Engineer: One arginine, in a loop of the target, the signal recognition particle 19 kDa protein from Thermoprotei, meets both helices of our 66-residue minibinder.

Target: MGGSKRVVVVWPQYLDLTLPRRLGRKLPKNYSVAKPTLDELVSACKELKLECVAERDAKYCRTWYLGGSGRIIIHVSDDVRKLDLLKALSNKIRELRAMSSRSLPRSER

Starting binder: SELDELEEEVEAIMDRLDDLEEALVAKGMMTEEAKRMLMEMFKFLAYILARIERRKREEEARRSHQ

The two are predicted to dock like this:
């Protein structure tokens, strides 16, 4: 069975610890990140070596009144569980944020 | 509580609508009409959740006055 694939749609709201479940959060808050951006999702997807496409003008139905966030369309093998994919994306965003938080140079003495 | 269970059931339906949207996208069937219908369903379910939340607040207030 060579490479059976399916599509997963991922909205930033799925990973957002600042949102209640009714507004789309799919992960427990301790697996989530604050206000993830579409660019961060794209970067995480690339770091995980996933095949994905960004749709920057998409508006999530549960938060349509807050404006568009965009979404990513990910192609994964059929045996990848959606919840595991969301956790991996969320964790990768945390890692990328930590890498961007560089220590400042030592103070001059 | 029964209201908590009802709220969870409505939220589960909203999650299934997210899955339906995903399936329509995957099949190239997300027409403008389909998107409008999904939006209307989400708005209605959000209205139901607001009504449940109001009833939960009313029950809490009643218990506080006993």
């Amino acid at each position: 069975m060579g490479g059976s694939k399916r599509v997963v749609v991922v909205w930033p709201q799925y990973l957002d610890l600042t949102l209640p479940r009714r507004l789309g959060r799919k992960l427990p808050k301790n697996y989530s990140v604050a206000k993830p951006t579409l660019d961060e999702l794209v970067s995480a997807c690339k770091e995980l070596k996933l095949e994905c496409v960004a749709e920057r003008d998409a508006k999530y139905c549960r938060t349509w009144y807050l404006g568009g966030s965009g979404r990513i369309i990910i192609h994964v093998s059929d045996d990848v569980r959606k919840l595991d994919l969301l956790k991996a994306l969320s964790n990768k965003i945390r890692e990328l944020r930590a890498m961007s938080s560089r220590s400042l140079p030592r103070s001059e003495r | 509580s029964e209201l908590d269970e009802l709220e969870e059931e409505v939220e589960a339906i909203m999650d299934r609508l997210d899955d339906l949207e995903e399936a329509l996208v995957a099949k190239g069937m997300m027409t403008e009409e389909a998107k409008r219908m999904l939006m209307e369903m989400f708005k209605f379910l959000a209205y139901i959740l607001a009504r449940i939340e109001r009833r939960k607040r009313e029950e809490e207030a009643r218990r506080s006055h006993q």

What surrounds that arginine?

Analyst: It is R62, and the target's R22, K26, R71 and K82 add more positive charge, alongside aromatic rings and strand valines. All structures and outcomes here are computed, and none is measured.

Engineer: The first candidate changes the binder with D18->S and M39->L. On helix 1, D18 forms salt bridges with the target's K26 and R62, hydrogen-bonds to Y60 and rests against Y14 and Y60. On helix 2, M39 lies against the target's C61 and W64.

Analyst: It comes out far behind the baseline, our starting design, with no reliable placement predicted. Serine probably cannot replace that charged network, though leucine may share the blame.

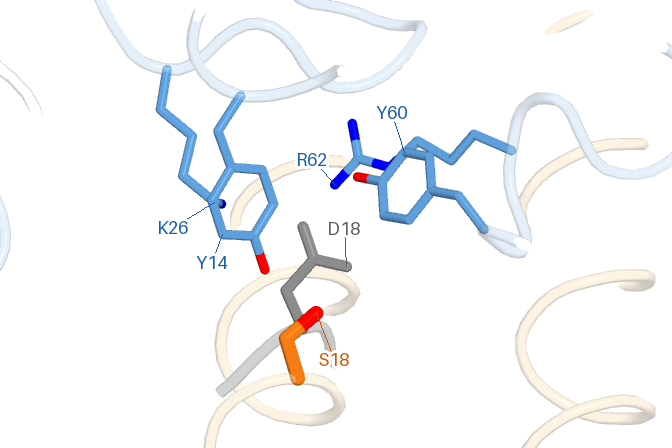
D18->S in the binder (old side chain gray, new one orange), with the target's Y14, K26, Y60 and R62 in blue. Only one of the repeated predictions is pictured each time, with dashes for its possible hydrogen bonds; the text counts only contacts that most of the models share.

Engineer: What about E21->I? This helix 1 glutamate pairs with the target's R71.

Analyst: That falls far behind in the prediction, without a dependable pose. A branched hydrocarbon may be a poor fit for this polar spot.

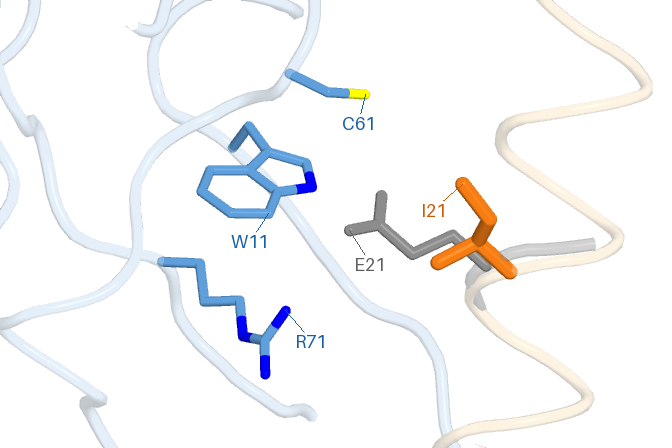
E21->I, with the target's W11, C61 and R71.

Engineer: And A26->V, where helix 1 touches the target's V7?

Analyst: It comes out level, so alanine stays. Valine still meets V7. The binder's E21 trades R71 for C61 amid other shifts, apparently for no net gain.

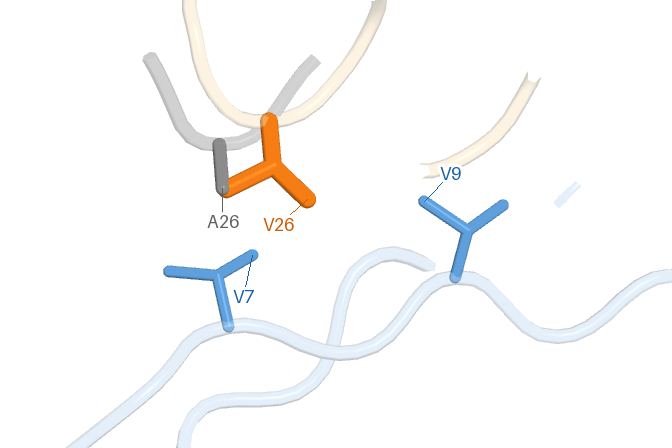
A26->V, with the target's V7 and V9.

Engineer: On helix 2, E53 only grazes the target's R22. How does E53->Y fare?

Analyst: The prediction puts it behind. Tyrosine finds no lasting contact, and removing an acid near a basic surface may weaken longer-range attraction.

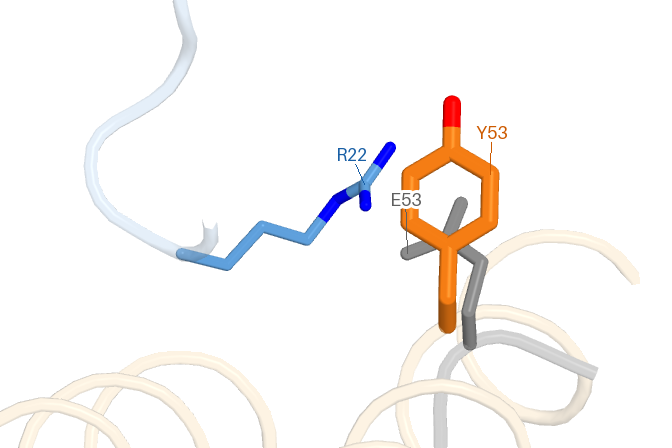
E53->Y, with the target's R22.

Engineer: Take E21->N with A26->G, at the positions that meet the target's R71 and V7.

Analyst: The candidate draws level and is not kept. N21 merely brushes C61 and R71, and G26 hardly reaches V7. In this combination, at least, the salt bridge seems dispensable.

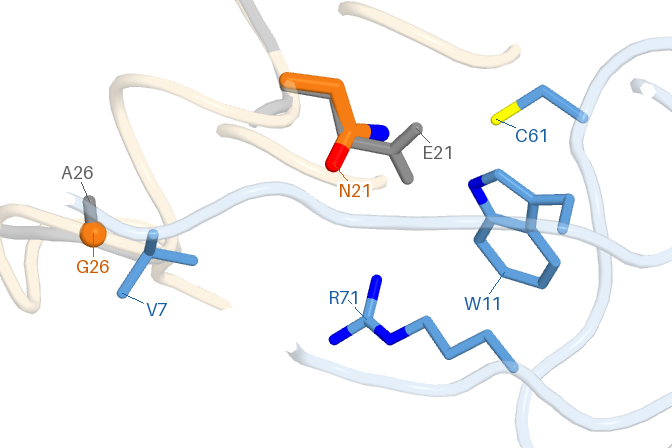
E21->N and A26->G, with the target's V7, W11, C61 and R71.

Engineer: D18->N puts an amide in place of the acid that bridges the target's K26 and R62.

Analyst: It lands far behind, and the predicted placement is uncertain. Asparagine has nearly the same shape, which suggests the charge matters.

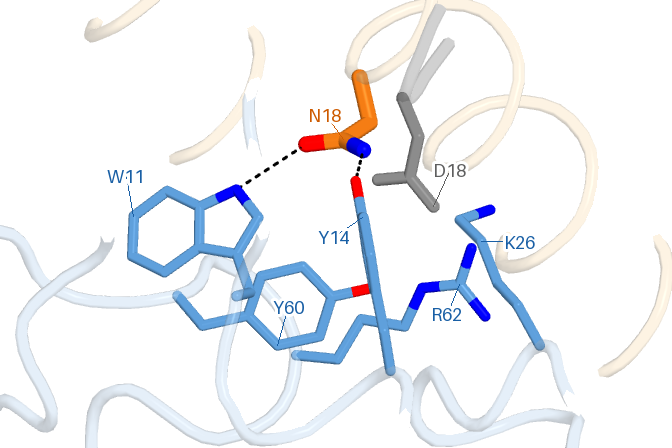
D18->N, with the target's W11, Y14, K26, Y60 and R62.

Engineer: What of E7->D with E21->S? These helix 1 glutamates pair with the target's R22 and R71, respectively.

Analyst: Together they come out behind in the prediction. D7 has no steady partner, and S21 just skims C61. The binder's E22 also loses its hydrogen bond to the backbone of the target's V9 and meets Y14, so the helix may sit differently.

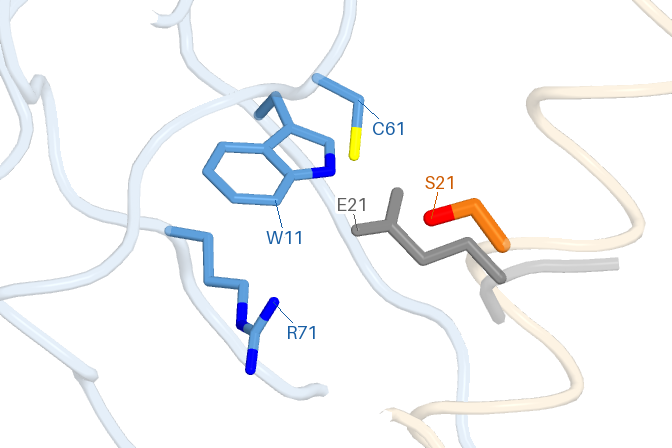
E21->S, with the target's W11, C61 and R71.

Engineer: Next are D15->Y and D19->N on helix 1. D15 bridges the target's K26 and R62, and D19 pairs with K82.

Analyst: The pair trails far behind, with no trustworthy pose predicted. Losing two acids against a basic surface is the likely cause, but their shares cannot be separated.

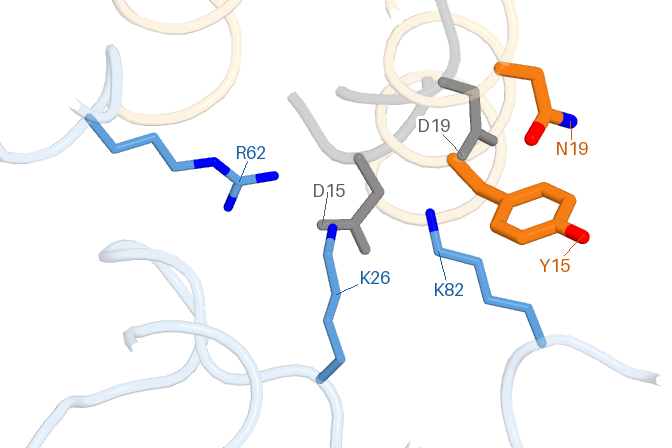
D15->Y and D19->N, with the target's K26, R62 and K82.

Engineer: Consider D18->G with L49->Q. D18 holds the target's K26, Y60 and R62, while L49 on helix 2 leans on R22.

Analyst: This comes out far behind too, with no settled position in the prediction. Glycine removes the acid and tends to loosen helices, though glutamine's part is unknown.

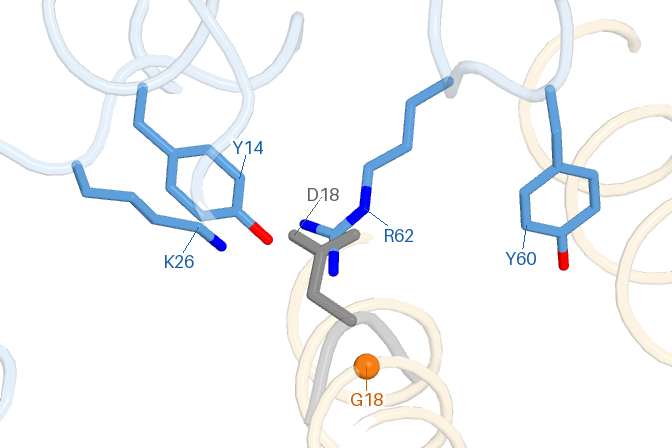
D18->G, with the target's Y14, K26, Y60 and R62.

Engineer: D18->E lengthens the acid facing the target's K26 and R62 by one carbon.

Analyst: The prediction places it far behind. E18 keeps both salt bridges and hydrogen-bonds to Y14 and Y60. Yet the binder's M14 loses its backbone hydrogen bond to R62, F42 leaves R62, and M39 leaves C61. The extra length probably displaces these neighbours, so the position seems to need both charge and short reach.

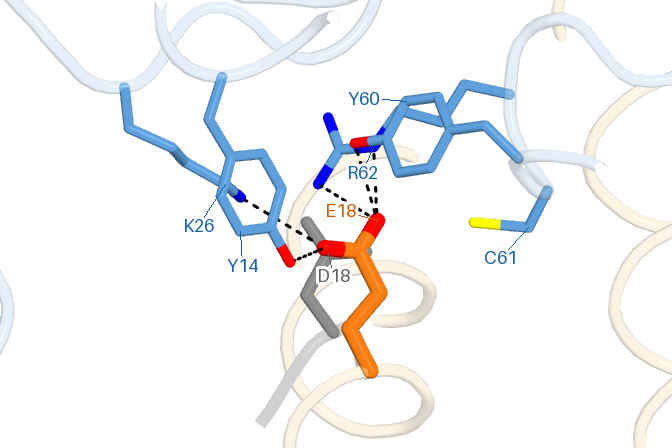
D18->E, with the target's Y14, K26, Y60, C61 and R62.

Engineer: How about E11->S? That helix 1 glutamate lies along the target's R22.

Analyst: It comes out behind in the prediction. S11 makes only glancing contact with the target's R21, R22 and R62, and is probably too short to support R22.

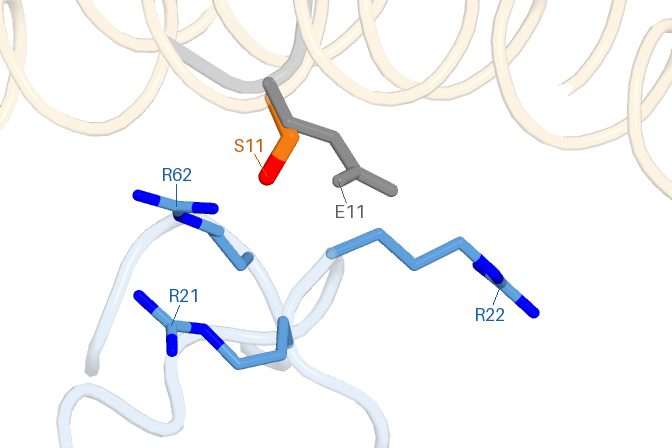
E11->S, with the target's R21, R22 and R62.

Engineer: Suppose E11->S, beside the target's R22, comes with D15->E, at the acid bridging K26 and R62.

Analyst: That candidate drops far behind, with no convincing pose predicted. Serine alone costs less, so the longer acid appears to add harm, at least in this pairing.

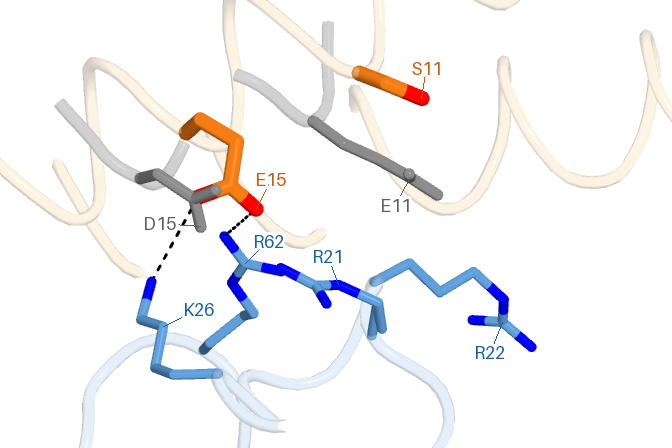
D15->E and E11->S, with the target's R21, R22, K26 and R62.

Engineer: On helix 2, take K35->Y and F42->L. K35 has no regular partner, and F42 sits against the target's C61 and R62.

Analyst: They finish far behind in the prediction. Y35 still has no partner, and L42 keeps C61 but loses R62. That loss may matter, but the contacts cannot say which change is responsible.

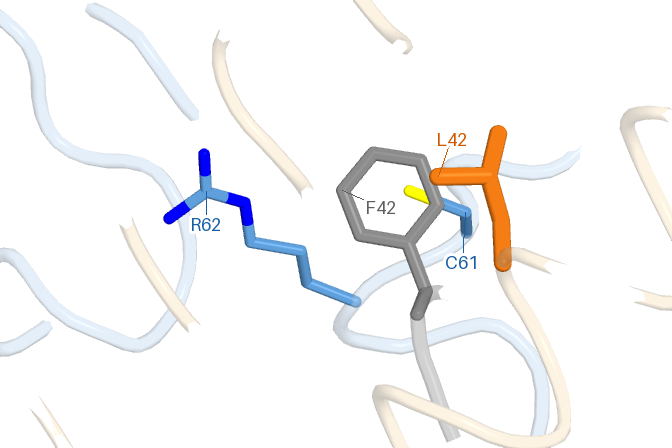
F42->L, with the target's C61 and R62.

Engineer: And E21->Q, a neutral counterpart of the acid paired with the target's R71?

Analyst: Far behind is where the prediction leaves it. Q21 only grazes W11 and R71. Lost charge cannot be the whole story, since the candidate with N21 and G26 holds level, and the contacts leave that difference unexplained.

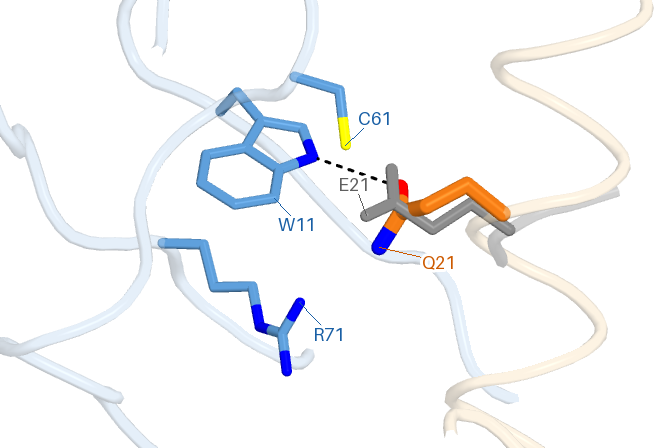
E21->Q, with the target's W11, C61 and R71.

Engineer: What about E7->R with K43->Q? E7 pairs with the target's R22, and K43 on helix 2 rests on W64.

Analyst: They come out even with the baseline, which stays. R7 holds no steady contact and Q43 scarcely meets W64, suggesting that both original contacts are peripheral.

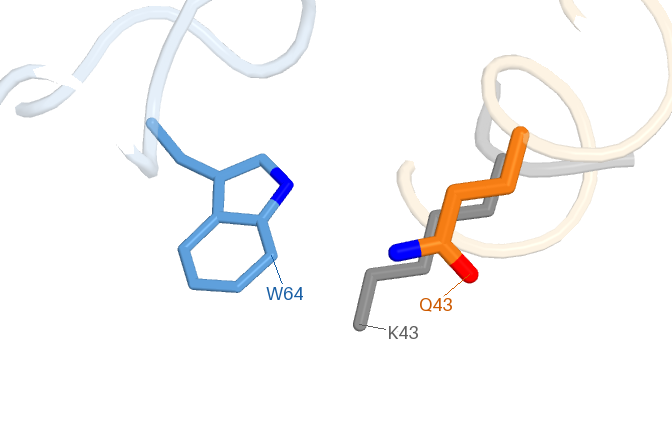
K43->Q, with the target's W64.

Engineer: M30->E is in the loop between the binder's helices, where methionine has no consistent contact with the target.

Analyst: It comes out ahead in the prediction and becomes the baseline. E30 forms a salt bridge with the target's R71. The binder's E21 keeps its own bridge and now lies against W11 and hydrogen-bonds to it, while V25 reaches the target's I73. A second acid at R71 plausibly settles this end of helix 1.

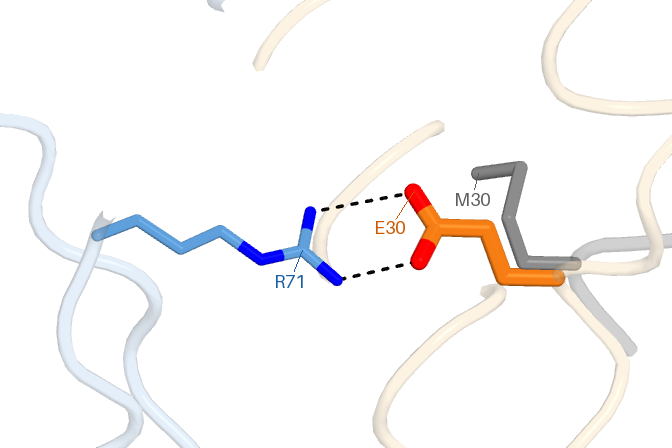
M30->E, with the target's R71.

Engineer: On that baseline, take F42->V and L49->Y. F42 meets the target's C61 and R62, and L49 meets R22.

Analyst: The prediction moves this candidate ahead, and both changes are kept. V42 retains C61 and R62, unlike leucine earlier, and Y49 lies against R22. An aromatic ring can suit arginine's flat, charged end, but the partners are unchanged and neither change can be credited alone.

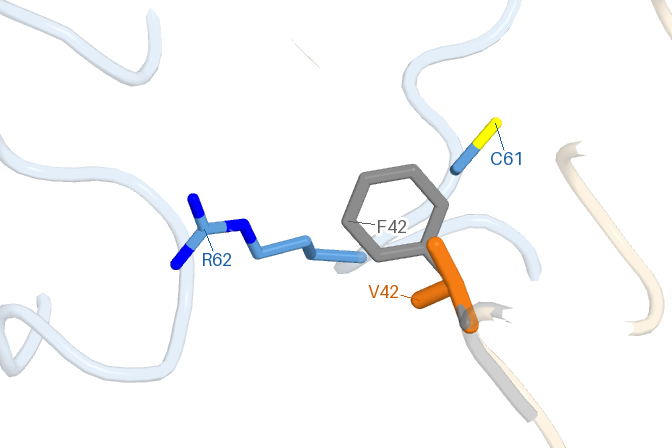
F42->V, with the target's C61 and R62.

Engineer: Which design is best overall?

Analyst: The one carrying M30->E, F42->V and L49->Y, which comes out far ahead of the start with a confidently predicted interface: SELDELEEEVEAIMDRLDDLEEALVAKGMETEEAKRMLMEMVKFLAYIYARIERRKREEEARRSHQ

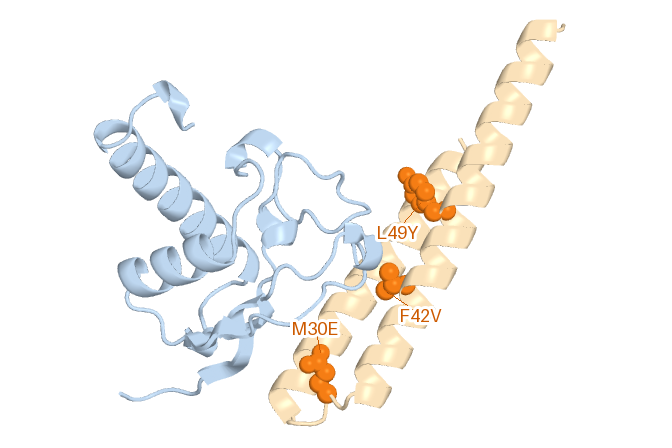
The final complex, with the target pale blue, the binder pale orange and the changed side chains as orange spheres.

Engineer: So what does this target want from a binder?

Analyst: The predictions favor an acidic face on helix 1, centred on short aspartates at 15 and 18 against the target's K26 and R62. They favor glutamates at 21 and 30 for R71, and the long E11 beside R22. The binder's M14 and E22, never varied, add hydrogen bonds to R62 and V9.

Around that core, the favored design uses nonpolar side chains: V25 and A26 on the target's strands, and M39 and V42 at C61, with Y49 beside R22. Binder positions 7, 26 and 43 appear tolerant.

The predictions argue against neutralizing or lengthening D18, shortening E11 to serine, placing isoleucine or glutamine at 21, or putting tyrosine at 53. The paired changes also advise caution in altering D15 or losing position 42's contact with R62.